# Fitting a nanobody to a Streptomyces helicase associated domain protein

The starting design is a nanobody (VHH) that sits against a helical surface and a nearby loop of its target, a helicase associated domain protein from Streptomyces.

Target sequence, possibly one domain of the protein: MSLTHCPKTEKSHAEARKGGSPAFERGLAALAQYKARTGSVGPVSRSHIEVLPDGTQVRLGVFLSNSKSRRAKLSTDKLQQLAAVGLDWAS

Starting nanobody: QVQLQESGGGLVQPGGSLRLSCAASGSIAGMEFSGWYRQPPGKQREWVATIDRKSNTLYADSVKGRFAISRDNAKNTVYLQMNDLKPEDTAVYYCNAFRRGRFSWGQGTQVTVSS

Predicted complex (target, then binder):
């Protein structure tokens, strides 16, 4: 997105979607939903897509692979959240 | 950690309705999502429905159009309205909630659909 900053009052939906680090939040939610549905955090196919209630399609297999390979760059808080869902490599 | 308690289960005839409640001991406003699951006799637990913090919903195909999940933050309660009940809906129903990487689960409520 080439647009910089949208100063405004009328775009509350757009502001909500621009907040924080939404990719990790979507990945964590998808992992948690997967565990709740299946009873396990793995194995998850690399091609698996988990659909969240708002319709967002999350590439959960990719999220898990990337998070594991890049775990040294994850904050302690993010690692703790992943470990709490059940990922053994995050502890 | 929030404690969850299901209620509203019971015996109902096919075609009937039940409303399940999942009361939380603390605020549900900060929960990222909550859901209903069921364990039919002799089978593994299966997902039924999910509701997120913005009240978006997702349903298993087997219950779409018959079940509706909702939430009431003021009462700290999540609901499952079950209509047009069928014998295959017989199960122990569990609710859960997810916040900051952690699940809380209820103890379950029995739903039996029998003529």

Numbering is sequential along each chain, not by an antibody scheme. Binder Phe33 in CDR1, Phe98 and Phe103 in CDR3, and framework Tyr37 and Trp47 cover the helical surface, which includes target Leu28, Ala32, Ala36 and Val85. CDR2 gathers around Pro53 in the target's loop.

All structures here are computed, and every effect on binding comes from a calculated score rather than an experiment. Each step is compared with the parent, the best design so far, and mutations are carried forward only where stated.

## CDR2 and the target loop

What follows from changing binder leucine 58 to methionine? Computed binding is about the same, so the parent stays. Leu58 rests on target Pro53, and the more flexible Met58 also reaches target Leu52, with no evident benefit.

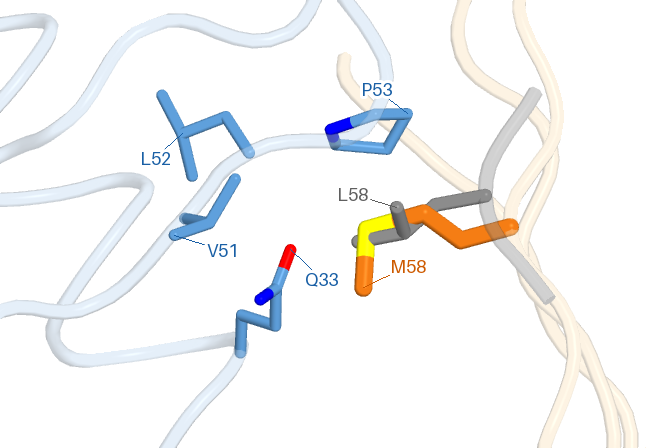
Leucine 58 to methionine near target Leu52 and Pro53, with the old side chain gray, the new one orange and target residues blue. Each close-up shows one of several predicted models, with close polar atoms joined by dashes; a bond that most other predictions lack is treated as absent in the text.

How does binder asparagine 56 to leucine fare? It is inferior by the score. Asn56 lies against target Pro53 and Asp54, while the variant cannot be placed reliably. A polar amide may suit the acidic neighbour better than a hydrocarbon does.

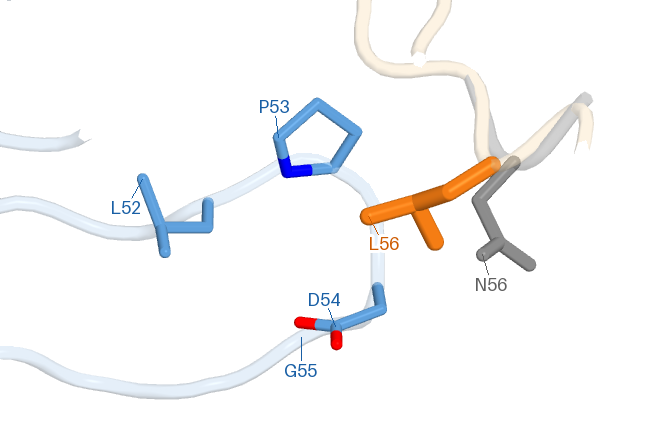
Asparagine 56 to leucine, overlaid on the earlier pose, near target Pro53 and Asp54.

What if binder threonine 57 to serine is paired with asparagine 96 to aspartate in CDR3? Computed binding goes down. The original residues only graze target Pro53 and Ala36, respectively, yet the variant's placement becomes uncertain. Such light contacts do not explain the loss.

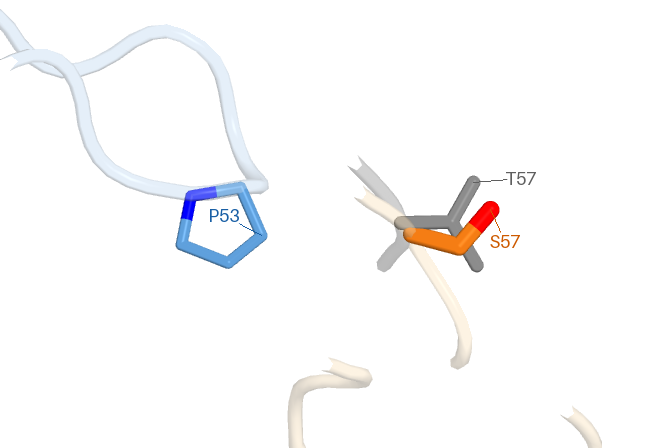
Threonine 57 to serine near target Pro53.

## The helical surface and its border with the loop

What does binder phenylalanine 33 to leucine do in CDR1? It is predicted to strengthen binding and enters the parent. Leu33 keeps target Ala29 and Gln33 but trades Ala32 for Pro53. The smaller hydrophobic side chain may fit better between helix and loop.

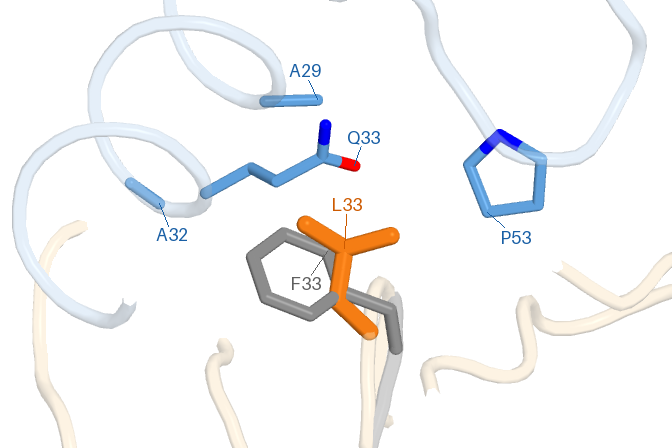
Phenylalanine 33 to leucine among target Ala29, Ala32, Gln33 and Pro53.

And binder leucine 58 to phenylalanine? This is predicted to be very damaging. Where Leu58 meets target Pro53 in the parent, the variant has no dependable arrangement. A rigid ring may fit this loop less readily than leucine or methionine.

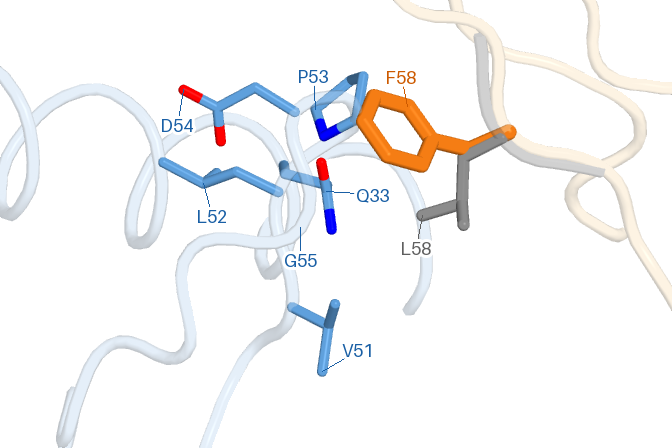
Leucine 58 to phenylalanine, overlaid on the earlier pose, near target Val51, Leu52 and Pro53.

What comes of binder phenylalanine 98 to alanine in CDR3? Computed binding falls sharply. Phe98 covers a hydrophobic patch formed by target Leu28, Ala32 and Val85. A methyl group probably cannot span it, and the variant finds no reliable seat.

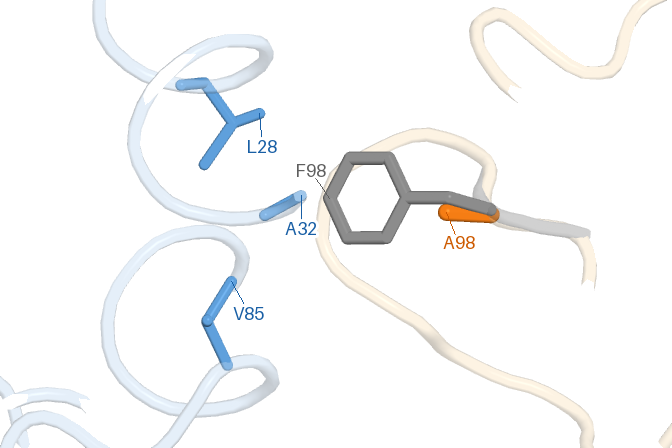
Phenylalanine 98 to alanine beside target Leu28, Ala32 and Val85.

How do binder leucine 58 to tyrosine and phenylalanine 98 to arginine behave together? The pair underperforms in silico. The nanobody sits differently: Tyr58 occupies the patch that Phe98 covers in the parent, and Arg98 lies against target Arg37. This suggests that the patch attracts aromatic rings, though neither mutation's effect is isolated.

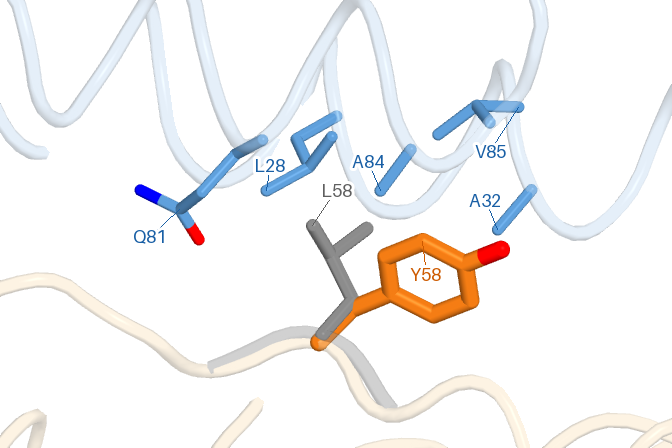
Leucine 58 to tyrosine, with the old binder overlaid on the new pose, near target Leu28, Ala32 and Val85.

What is the effect of binder leucine 33 to aspartate? It is predicted to weaken binding greatly. Leu33 touches target Ala29, Gln33 and Pro53, whereas the variant cannot be positioned with confidence. Burying a charge in this largely nonpolar spot is probably costly.

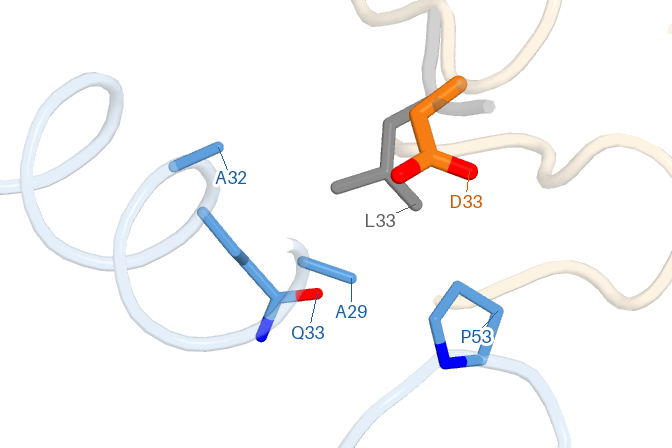
Leucine 33 to aspartate, overlaid on the earlier pose, near target Ala29, Gln33 and Pro53.

## CDR3 beside target Val85

How does binder phenylalanine 98 to tryptophan compare? It is far inferior by the score. Trp98 retains target Leu28 and Ala32 but loses Val85, and the backbone hydrogen bond from binder Gly101 to that valine disappears. The larger ring may push CDR3 out of position.

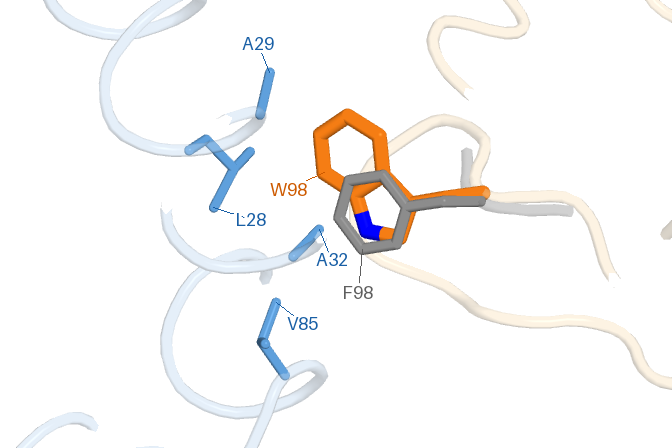
Phenylalanine 98 to tryptophan near target Leu28, Ala32 and Val85.

What about binder glycine 101 to tyrosine? Computed binding drops steeply. Tyr101 reaches target Leu28 and Gln81, but the backbone bond to target Val85 is gone. Lacking a side chain, glycine probably permits the close approach that this bond requires.

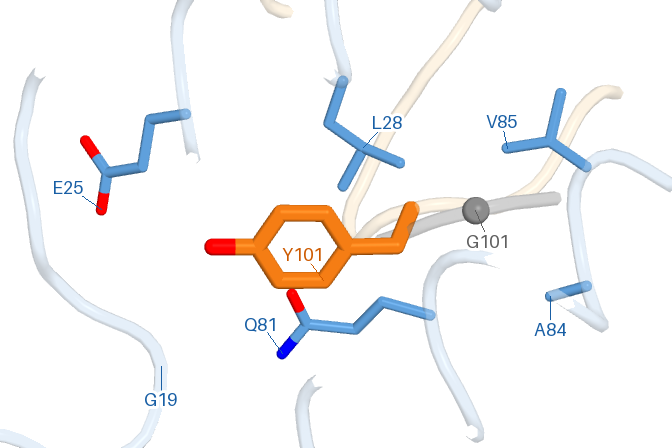
Glycine 101 to tyrosine near target Leu28, Gln81 and Val85.

## CDR1 and CDR2 around the rim

Where does binder glutamate 32 to leucine lead? It far outperforms the parent in silico and is carried forward. Glu32 has no steady partner, whereas Leu32 lies against target Glu25 and Ala29, and binder Arg53 gains a salt bridge to that glutamate. Added packing and the removal of a like charge may both contribute.

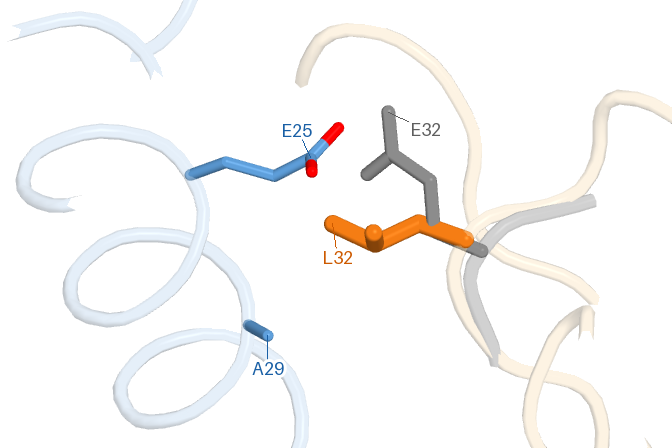
Glutamate 32 to leucine beside target Glu25 and Ala29.

What happens with binder glycine 30 to serine plus leucine 58 to methionine? The pair is predicted to be advantageous, and both join the parent. Position 30 makes no steady contact before or after. Met58 extends from target Pro53 to Val51 and Leu52, while binder Leu33 releases target Gln33. Methionine alone is neutral in an earlier parent, so neither mutation can be given the credit.

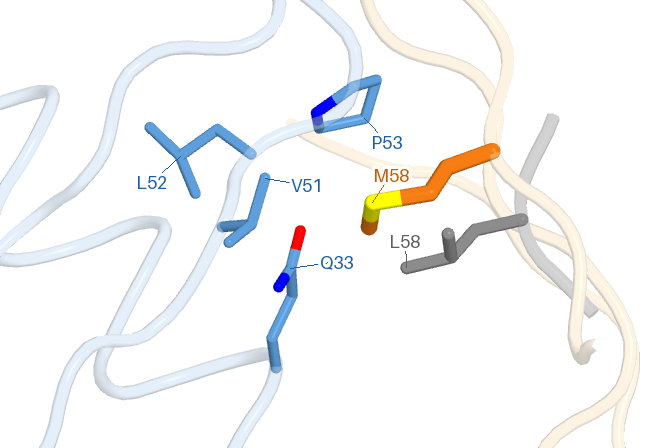
Leucine 58 to methionine along target Val51, Leu52 and Pro53.

What does binder leucine 32 to alanine change? Computed binding goes far down. Ala32 loses hold of target Glu25 and Ala29. Farther away, binder Arg45 loses its hydrogen bond to the target Ala36 backbone, and binder Arg102 leaves target Ala84. Since alanine is also uncharged, leucine's bulk appears to matter.

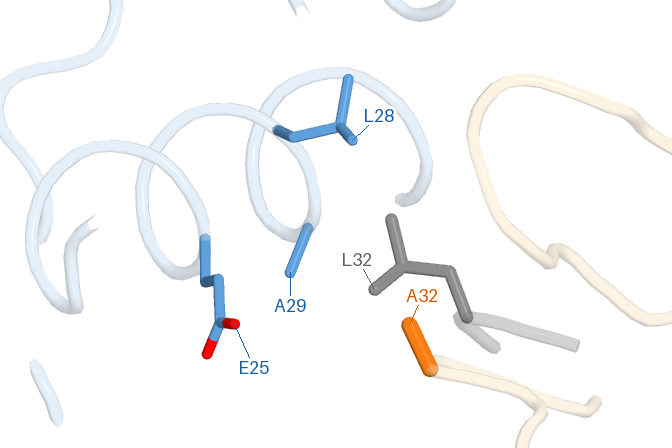
Leucine 32 to alanine near target Glu25, Leu28 and Ala29.

## Across the three CDRs

How does the binder respond to arginine 53 to proline with phenylalanine 103 to histidine? This step is predicted to be severely damaging. Binder Pro53 cannot form the salt bridge to target Glu25. Phe103 covers target Ala32, Lys35 and Ala36, but the smaller, more polar His103 only brushes Ala32. Binder Arg45 and Arg102 also lose contacts, although Trp47 gains target Arg37. Either mutation could be responsible.

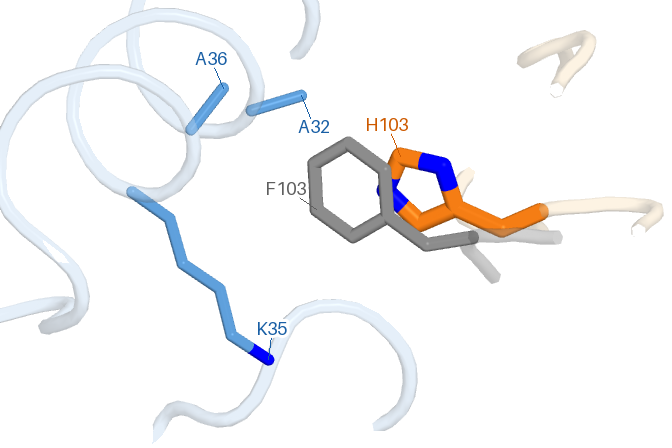
Phenylalanine 103 to histidine beside target Ala32, Lys35 and Ala36.

What results from binder leucine 33 to isoleucine with arginine 100 to serine? The variant underperforms badly in silico. Ile33, which branches closer to the backbone, only skims target Ala29, Pro53 and their neighbours. Ser100 gives up the salt bridge to target Asp77 and hardly reaches target Gln81. Both losses are plausible causes, and this step cannot separate them.

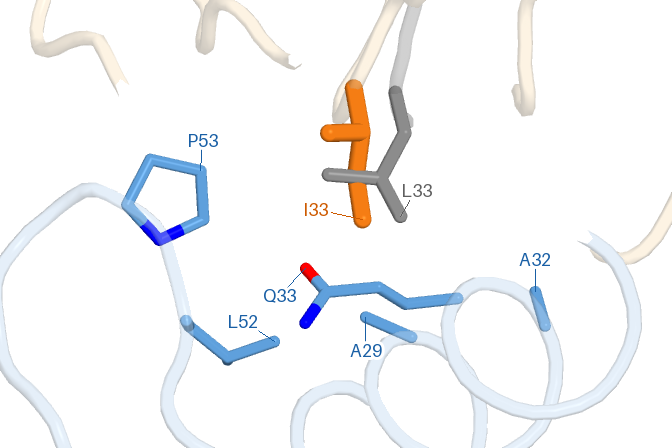
Leucine 33 to isoleucine near target Ala29, Gln33, Leu52 and Pro53.

What if binder leucine 33 to phenylalanine accompanies phenylalanine 98 to tyrosine? Predicted binding is much weaker. Position 33 shifts from target Ala29 and Pro53 to Ala32 and Gln33, while Tyr98 keeps only target Ala32. The salt bridge from binder Arg53 is among the other losses. A hydroxyl may suit the hydrophobic patch poorly, but tyrosine is not tested alone.

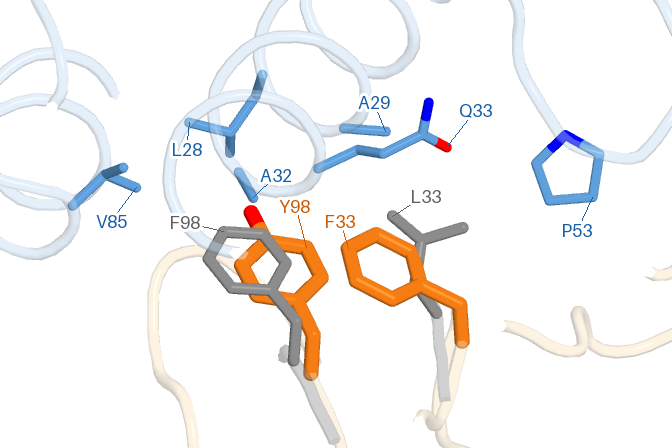
Leucine 33 to phenylalanine and phenylalanine 98 to tyrosine near target Leu28, Ala32, Pro53 and Val85.

How does binder glycine 101 to serine turn out? By the score, it is far inferior. Ser101 forms a hydrogen bond to target Gln81 in place of the backbone bond to target Val85, and binder Arg45, Arg100 and Arg102 all lose contacts. Even a small side chain seems to disturb this part of CDR3.

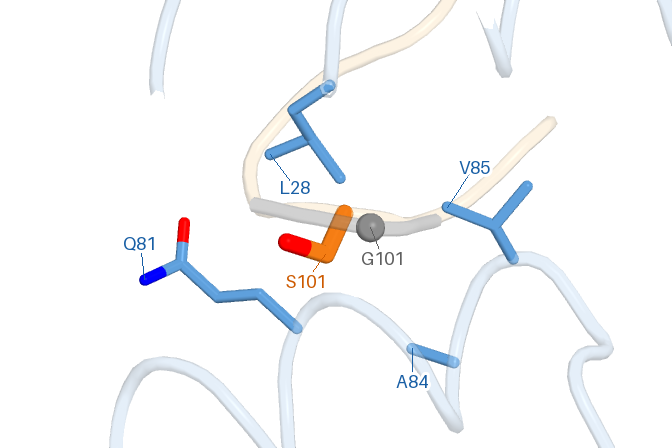
Glycine 101 to serine near target Gln81, Ala84 and Val85.

## The whole interface

The best design carries glycine 30 to serine, glutamate 32 to leucine, phenylalanine 33 to leucine and leucine 58 to methionine. It is far superior to the start by the score, and its interface is predicted with confidence.

Final nanobody: QVQLQESGGGLVQPGGSLRLSCAASGSIASMLLSGWYRQPPGKQREWVATIDRKSNTMYADSVKGRFAISRDNAKNTVYLQMNDLKPEDTAVYYCNAFRRGRFSWGQGTQVTVSS

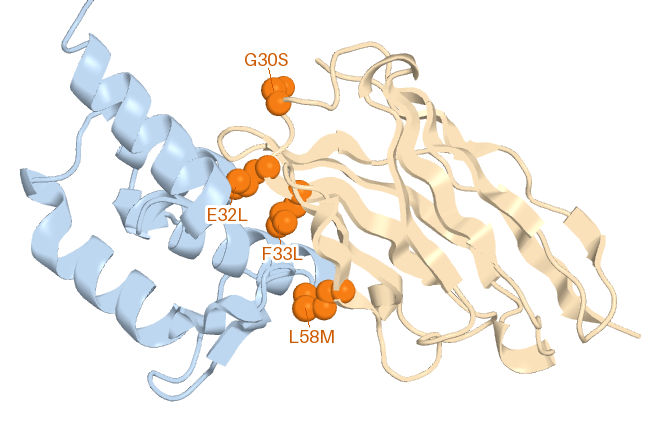
The final complex, with the target pale blue, the binder pale orange and side chains that differ from the start as orange spheres.

The predictions favor closely fitted hydrophobic side chains on the target's helices. Binder Phe98 covers target Leu28, Ala32 and Val85, with binder Phe103 alongside and Gly101 supplying a backbone hydrogen bond. In CDR1, leucine is preferred at both 32 and 33. At the target loop, the binder does best with polar Asn56 and methionine or leucine at 58. Binder Arg53 and Arg100 pair with target Glu25 and Asp77 and look worth keeping, though neither is tested alone.

The predictions argue against shrinking or enlarging binder Phe98, adding a side chain at 101, shortening Leu32, or placing an acid at 33 or an aromatic ring at 58.